# Tuning a nanobody against N-acetylglutamate synthase

The target is N-acetylglutamate synthase from Actinomycetes.

Target sequence: MINYDGRRFRNPADDDGVIARYHQRGDLVWAYFAGGPVRRGAATGVCERDGVLRLAYTMVLADGAVIAGHTRTTPEHTEHGVLRLREEWERYGSDSATGVSYLEEVR

Starting nanobody, numbered sequentially rather than by an antibody scheme: EVQLVESGGGVVQPGGSLRLSCAASGFTFSSYSMYWYRQAAGIERELIASISSNGYIQYADSVKGRFTISRDNSENTMYLQMNSLRAEDTGLYYCVKPKTRGSSLYFRGKPGHWGQGTLVTVSS

Backbone model:
């Protein structure tokens, strides 16, 4: 049973230092993230019974771009016991796309 | 001026192989994550493979085990080896450079630059 409250995550491929901080109350989950090219970002959604998250997100990039989309986030444990989040994302708008990316917990 | 030039697409039978290349110029290639996207007719562009500047490689489930991404920083070139091709792999394949390091598609950021695409057609 995974509780996201107070936990911080980063993409291990990202050397620009973007950190996401998660909060949780019951099944409600929200997050804030910033760093590197991300001026400010936020996500809001729900945590399902198995720890899967369904989040909507927005962010403002340093160049002023405004991005919106959603994710389905599946928690995984690595061979070393680190919590890893597999995010299936979709970005909305004229530059729409889908993809998968990963976050790992920052200790 | 960033330039991304894909090549290596073509017509191939199911089960066949192709190797795509992306020649990059106009930026410090070794400092950036790089991506392959594809777009089939009537479908949103899909991120299928990525390779980071610090050694992380990721694949979409639909291609994992069949496709291999690699890069040669001395030649400013990224590659996609596509094996065991299927009809559903038909599409336009794009080389993509993120706008900035670390703001890659992981945080769902806006892509910086797209190549022109190279067409892969898998048909019997």
């Amino acid at each position: 049973m995974i509780n996201y409250d107070g936990r911080r995550f980063r993409n291990p491929a990202d050397d620009d230092g973007v950190i996401a901080r998660y909060h949780q109350r019951g099944d409600l989950v929200w997050a804030y993230f910033a760093g590197g090219p991300v001026r400010r970002g936020a996500a809001t959604g729900v945590c399902e019974r198995d720890g899967v998250l369904r989040l909507a997100y927005t962010m403002v990039l340093a160049d002023g771009a405004v991005i919106a989309g959603h994710t389905r986030t599946t928690p995984e444990h690595t061979e070393h016991g680190v919590l890893r989040l597999r995010e299936e994302w979709e970005r909305y708008g004229s530059d729409s796309a889908t993809g998968v990316s990963y976050l790992e917990e920052v200790r | 001026e960033v330039q991304l030039v894909e090549s290596g697409g073509g017509v191939v039978q199911p089960g066949g192989s192709l190797r795509l290349s992306c020649a990059a110029s106009g930026f410090t290639f070794s400092s950036y994550s790089m991506y392959w996207y594809r777009q089939a007719a009537g479908i949103e562009r899909e991120l299928i493979a990525s390779i980071s500047s610090n050694g992380y490689i990721q694949y979409a489930d639909s291609v994992k085990g069949r496709f291999t991404i690699s890069r040669d920083n001395s030649e400013n070139t990224m590659y996609l080896q596509m094996n065991s091709l299927r009809a559903e792999d038909t599409g336009l394949y794009y080389c993509v450079k993120p706008k900035t390091r670390g703001s890659s598609l992981y945080f769902r950021g806006k892509p910086g630059h797209w190549g022109q695409g190279t067409l892969v057609t898998v048909s019997s």

Every structure here is computed, so read each effect on binding as a prediction, not a measurement.

## Round 1: Gln58 to Ile, Pro111 to Trp

The binder's Gln58, in CDR2, rests on target Tyr102, and its Pro111, in CDR3, lies against target Arg91 and Asp95. Is the prediction for Ile58 and Trp111 a gain, a loss or no change?

Result: A large loss. The variant cannot be placed reliably on the target, and either substitution could be responsible. The starting design remains the current lead.

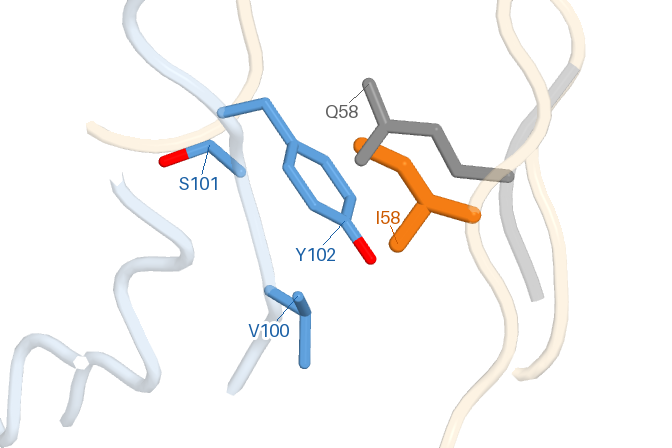
Gln58 to Ile near target Val100, Ser101 and Tyr102, with the old side chain gray, the new one orange and target residues blue. The close-ups each come from a single predicted structure, whose polar contacts are dashed; the text counts only contacts that most of the models share.

## Round 2: Asn54 to Thr, Gly102 to Arg

Asn54 in CDR2 has no consistent partner, while Gly102 in CDR3 grazes target Asp14, Asp15, Asp16 and Pro37. True or false: with Thr54 and Arg102, predicted binding falls below the current lead's.

Result: True, far below, and both are dropped. No dependable binding arrangement emerges, so contacts cannot explain the loss.

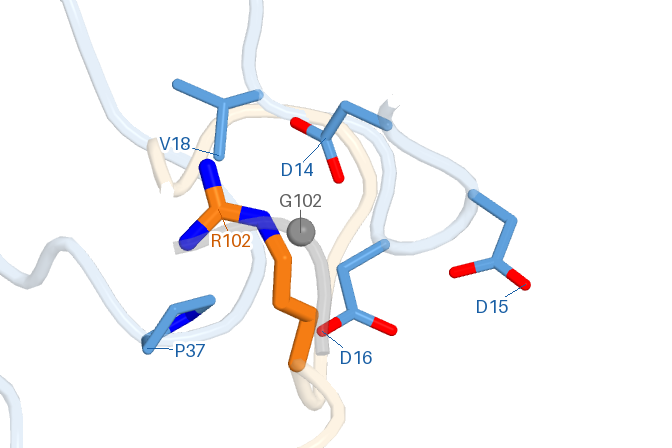
Gly102 to Arg, overlaid on the earlier design's pose, near target Asp14, Asp15, Asp16 and Pro37.

## Round 3: Ser104 to Tyr, Lys110 to Phe

In CDR3, Ser104 brushes target Asn11, and Lys110 skims target residues including Leu61, Ile67 and Arg91. Do Tyr104 and Phe110 make the modeled binder stickier?

Result: Yes, stickier, and both carry forward. The binder shifts, settling Tyr104 against target Asp14, Asp16, Gly17, Gly36 and Pro37, and Phe110 against target Pro37, Val38, Met59 and Leu61. That greasy second patch probably suits a ring better than a charged lysine, though the credit cannot be divided between the substitutions.

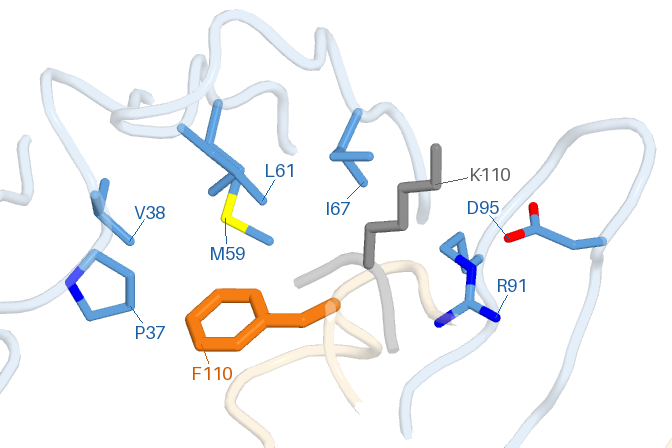
Lys110 to Phe among target Pro37, Val38, Met59 and Leu61.

## Round 4: Thr100 to Phe

Thr100 in CDR3 leans on target Pro37. Briefly, what does phenylalanine here do to predicted binding?

Result: It improves it and joins the current lead. Phe100 keeps target Pro37 and reaches Leu61, Ala62 and Asp63, while binder Lys99 regains a salt bridge to that aspartate. The ring likely buries more surface by spanning two target loops.

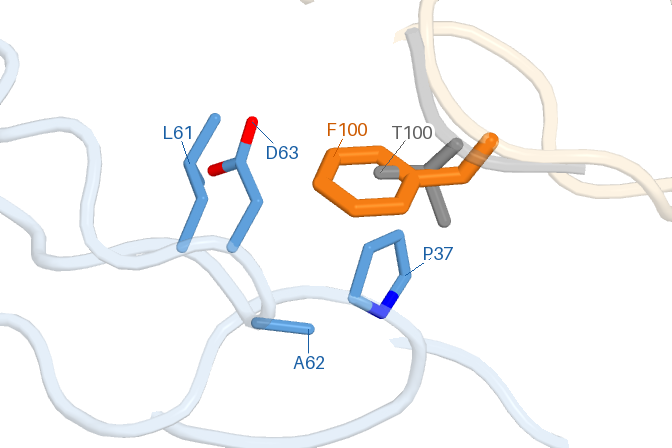
Thr100 to Phe beside target Pro37, Leu61, Ala62 and Asp63.

## Round 5: Phe110 to Val

Binder Phe110 covers target Pro37, Val38, Met59 and Leu61. Gain, loss or no change in computed binding from valine?

Result: Essentially no change, and Phe110 stays. Val110 only grazes target Leu61 and Arg91, so the contacts do not explain the tolerance. Perhaps a nonpolar side chain is enough here.

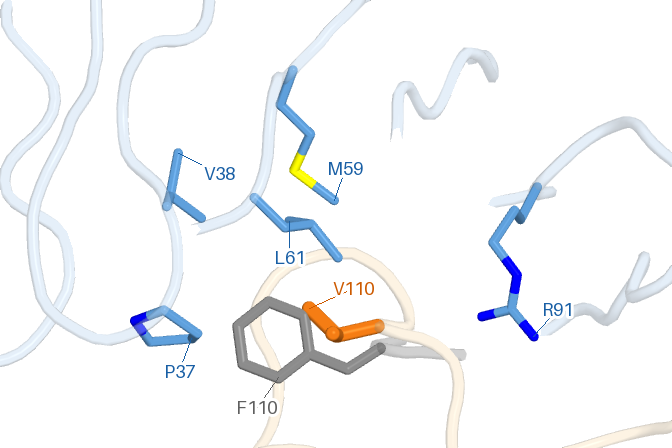
Phe110 to Val near target Pro37, Val38, Met59 and Leu61.

## Round 6: Phe100 to Lys, Phe107 to Met

Binder Phe100 spans target Pro37 and Leu61 through Asp63, while Phe107, also in CDR3, touches target Val18, Phe33 and Leu103. True or false: Lys100 and Met107 are predicted to weaken binding.

Result: True, and neither is kept. Lys100 stays on target Pro37 and hydrogen-bonds to the Gly36 backbone, while Met107 retains only target Leu103. Reduced hydrophobic packing at either position could be the cause.

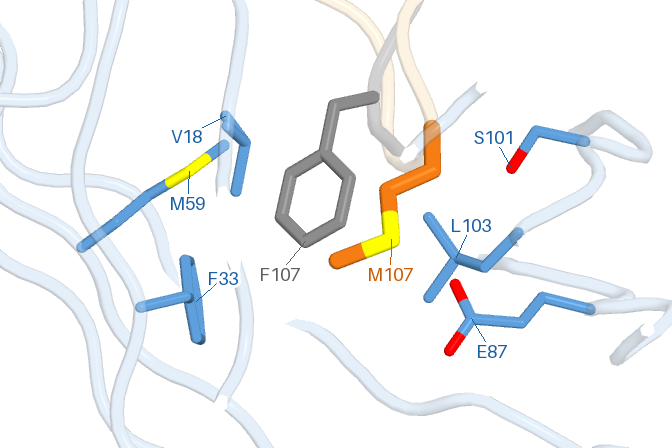
Phe107 to Met near target Val18, Phe33 and Leu103.

## Round 7: Arg108 to Gln

Arg108 in CDR3 lies against target Tyr57 and Thr71 and forms a salt bridge with Glu87. Is the binder expected to be stickier with glutamine?

Result: No, less sticky, so the current lead stands. Gln108 makes only glancing contact with target Trp89, Arg91 and Ser101. The binder also shifts, and its Tyr104 leaves target Asp16 and Gly17, so the missing salt bridge need not be the cause.

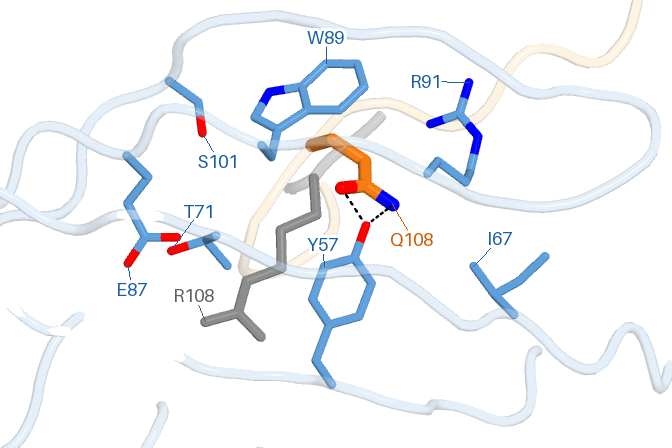
Arg108 to Gln near target Tyr57, Thr71, Glu87 and Trp89.

## Round 8: Tyr106 to Phe

Tyr106 in CDR3 hydrogen-bonds through its backbone to target Asn11. In short, how does removing its hydroxyl affect modeled binding?

Result: Binding improves, and Phe106 is kept. The ring now sits against target Val18, a nonpolar neighbor that probably favors a side chain with no polar group to bury.

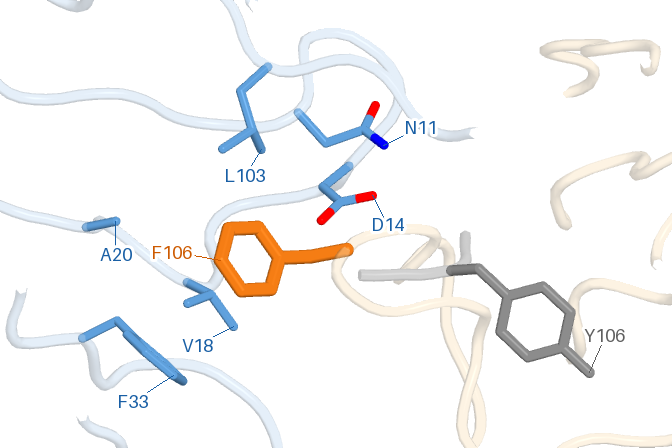
Tyr106 to Phe near target Asn11, Val18, Phe33 and Leu103.

## Round 9: Ser52 to Ile, Tyr56 to Lys

In CDR2, Ser52 makes no lasting contact, and Tyr56 rests on target Ala13. Do Ile52 and Lys56 bring a predicted gain, a loss or no change?

Result: A large loss, and both are discarded. Ile52 brushes target Ala13, while Lys56 keeps that contact and adds a salt bridge to target Asp15. However, framework Glu44 loses its packing on target Ser96 and Ala97 and approaches the like-charged Glu90. That disturbance may outweigh the new charge pairing.

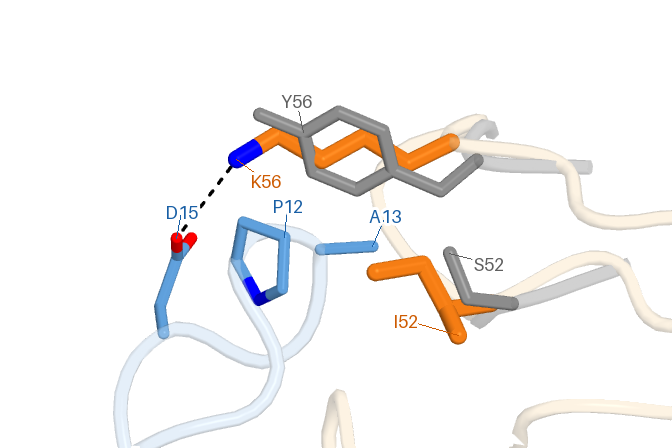
Tyr56 to Lys and Ser52 to Ile beside target Pro12, Ala13 and Asp15.

## Round 10: Ser52 to Ala, Arg108 to Gly

Binder Ser52 still lacks a regular partner, while Arg108 pairs with target Glu87 and lies on Trp89. True or false: with Ala52 and Gly108, computed binding falls short of the current lead's.

Result: False. It improves, and both carry forward. Ala52 finds no partner either, and Gly108 merely skims target Trp89 and Ser101. Elsewhere, binder Phe107 gains target Tyr57, binder Gln58 packs against target Tyr102, and binder Asn54 hydrogen-bonds to the target's Ala13 backbone. Glycine may give the neighboring ring room to settle, but neither substitution is tested alone.

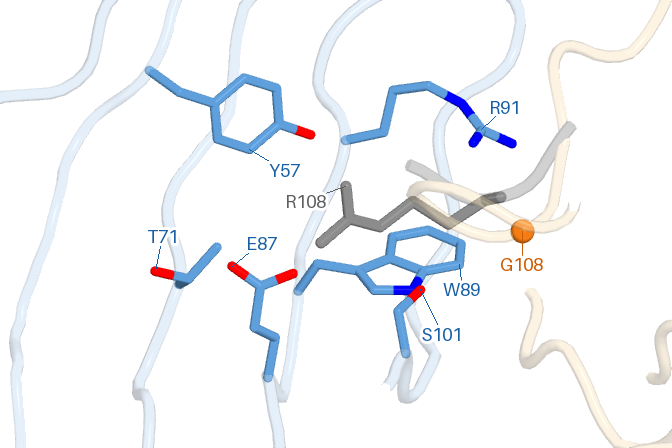
Arg108 to Gly near target Tyr57, Glu87, Trp89 and Ser101.

## Round 11: Phe100 to Thr, Leu105 to Phe

Binder Phe100 bridges target Pro37 and Leu61 through Asp63. Leu105, also in CDR3, touches target Ala13 and makes a backbone hydrogen bond to Asp14. Do Thr100 and Phe105 make the modeled binder stickier?

Result: No, far less sticky, and neither stays. Thr100 holds only target Pro37, while Phe105 keeps target Ala13 but loses the hydrogen bond. Either loss could contribute.

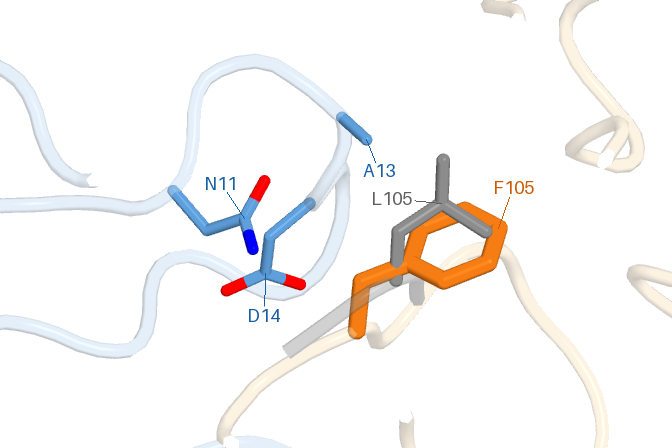
Leu105 to Phe beside target Asn11, Ala13 and Asp14.

## Round 12: Phe100 to Thr

This time only binder Phe100, with those same contacts, is replaced. Briefly, what does threonine alone do to predicted binding?

Result: It impairs it greatly, so Phe100 stays. Thr100 again touches target Pro37 without reaching Leu61, Ala62 or Asp63. This substitution is enough for a large loss, probably because threonine is too small to span the two loops.

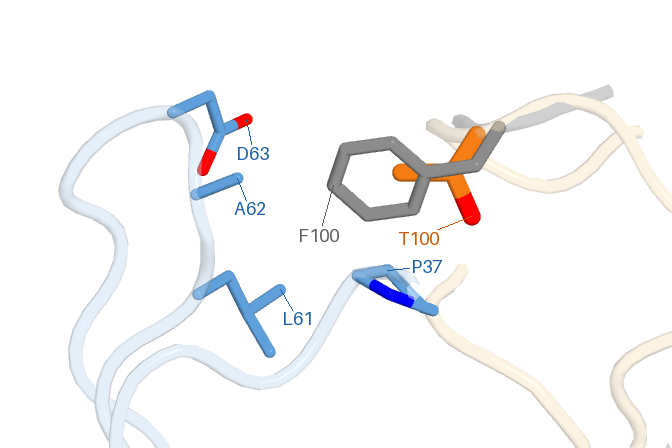
Phe100 to Thr beside target Pro37, Leu61, Ala62 and Asp63.

## Round 13: Gly109 to Tyr

Gly109 in CDR3 lightly contacts target Arg91. Gain, loss or no change in predicted binding from tyrosine?

Result: A large loss, and glycine remains. Tyr109 presses on target Trp89, but the binder moves. Its framework Tyr37 loses target Arg91 and Ala97, and its Glu44 loses a hydrogen bond to target Ser96. There seems to be too little room for a ring.

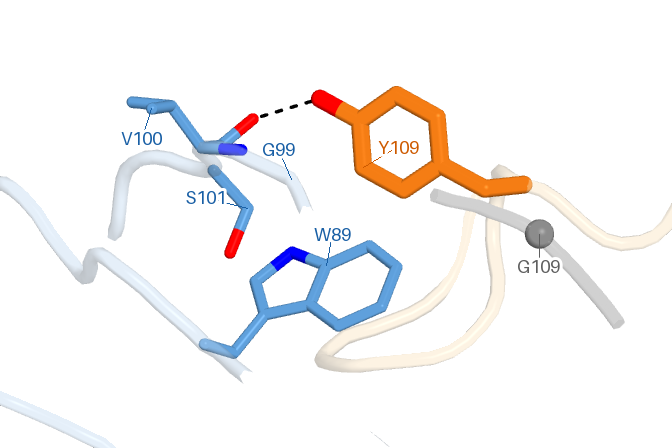
Gly109 to Tyr near target Trp89, Gly99, Val100 and Ser101.

## Round 14: Gly102 to Leu, Gly109 to Arg

These binder glycines graze target Asp15 and Arg91, respectively. True or false: with Leu102 and Arg109, the design is expected to bind less well.

Result: True, much less well, and both are dropped. Leu102 meets target Asp16, while Arg109 lies on target Trp89 and hydrogen-bonds through its backbone to Arg91. Binder Tyr37 again loses its bond to that arginine. Crowding at position 109 would fit the previous round, although Leu102 may share the blame.

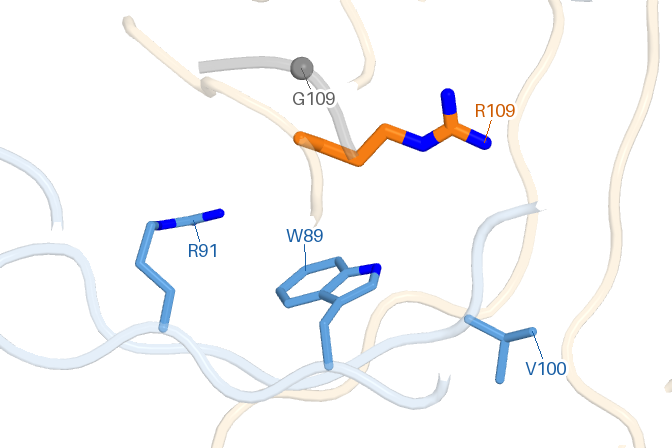
Gly109 to Arg near target Trp89, Arg91 and Val100.

## Round 15: Tyr104 to His

Binder Tyr104 contacts target Asp14, Gly36 and Pro37 and hydrogen-bonds to the Asp16 backbone. Is histidine predicted to make the binder stickier?

Result: No, about equally sticky, and Tyr104 stays. His104 retains only target Pro37, suggesting that tyrosine's other contacts add little.

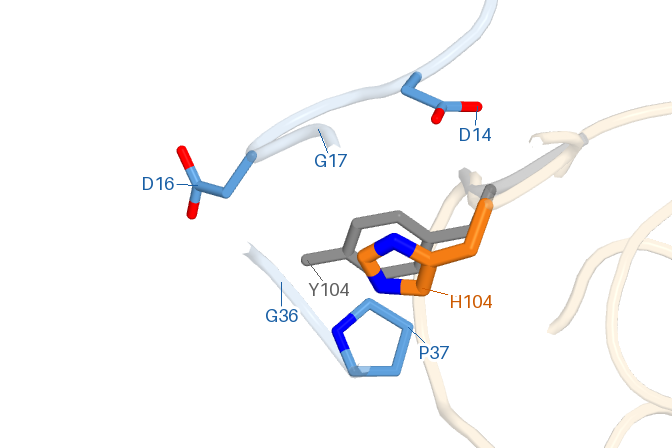
Tyr104 to His near target Asp14, Asp16, Gly36 and Pro37.

## Round 16: Phe100 to Arg

Binder Phe100 lies against target Pro37, Leu61, Ala62 and the acidic Asp63. In brief, what does arginine do to computed binding?

Result: It impairs it and is not kept. Arg100 touches target Gly36 and Pro37 and hydrogen-bonds to the Gly36 backbone, with no salt bridge to Asp63. Like lysine and threonine, it misses target Leu61 through Asp63, which likely explains the preference for phenylalanine.

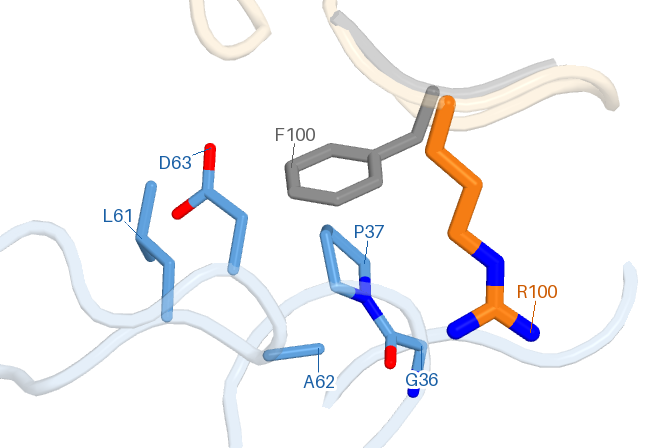
Phe100 to Arg near target Gly36, Pro37, Leu61 and Asp63.

## Round 17: Phe107 to Pro, Pro111 to Lys

Binder Phe107 now nestles among target Tyr57, Met59, Thr71, Glu87 and Trp89, with a backbone hydrogen bond to Arg91. Binder Pro111 rests on target Arg91 and Asp95. Is the prediction for Pro107 and Lys111 a gain, a loss or no change?

Result: A large loss, leaving the current lead in place. Pro107 only brushes target Trp89 and Arg91, and Lys111 trades packing for a backbone hydrogen bond to target Asp95. Removing the ring plausibly costs much, though either substitution could also reshape the loop.

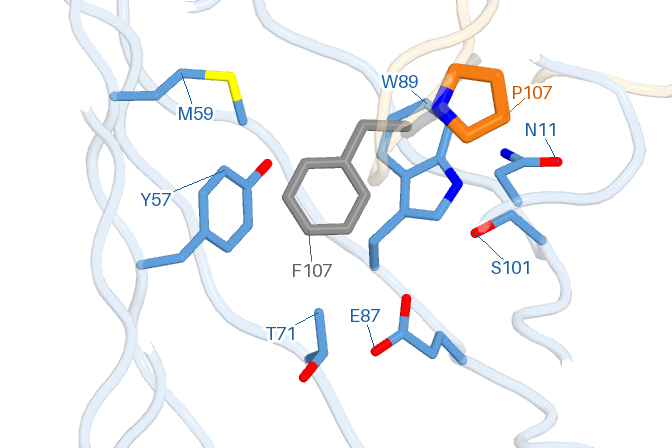
Phe107 to Pro among target Tyr57, Met59, Thr71, Glu87 and Trp89.

## What this target wants

The best design comes from round 10 and is predicted to bind far better than the start, with a confidently modeled interface. It carries Ser52 to Ala, Thr100 to Phe, Ser104 to Tyr, Tyr106 to Phe, Arg108 to Gly and Lys110 to Phe.

Final sequence: EVQLVESGGGVVQPGGSLRLSCAASGFTFSSYSMYWYRQAAGIERELIASIASNGYIQYADSVKGRFTISRDNSENTMYLQMNSLRAEDTGLYYCVKPKFRGSYLFFGGFPGHWGQGTLVTVSS

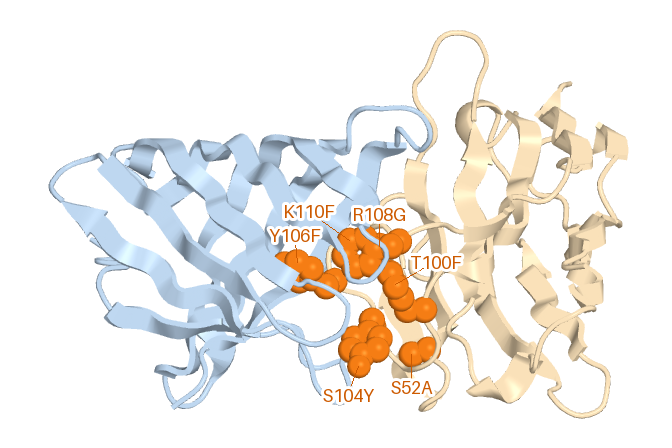
The final complex, with the target pale blue, the binder pale orange and side chains that differ from the start as orange spheres.

The predictions favor an aromatic CDR3 spread over the target's nonpolar patches. The clearest case is binder Phe100, which links target Pro37 to Leu61 through Asp63. Binder Phe106 covers target Val18, Phe33 and Leu103, while binder Phe107 sits by target Tyr57, Met59 and Trp89. Binder positions 104 and 110 are more forgiving, accepting histidine and valine, respectively.

The models also favor glycine at binder position 109 and accommodate it at 108, where the salt bridge appears dispensable. Framework Tyr37, Glu44, Arg45 and Leu47 hold the target between Trp89 and Thr98, and several large predicted losses coincide with disturbing that grip.

The predictions argue against small or positively charged side chains at binder position 100 and against bulk at 109. Paired substitutions that replace binder Tyr56, Gln58, Gly102, Phe107 or Pro111 also fare poorly, though individual blame is uncertain. A new salt bridge or hydrogen bond is no guarantee of better predicted binding when packing is lost elsewhere.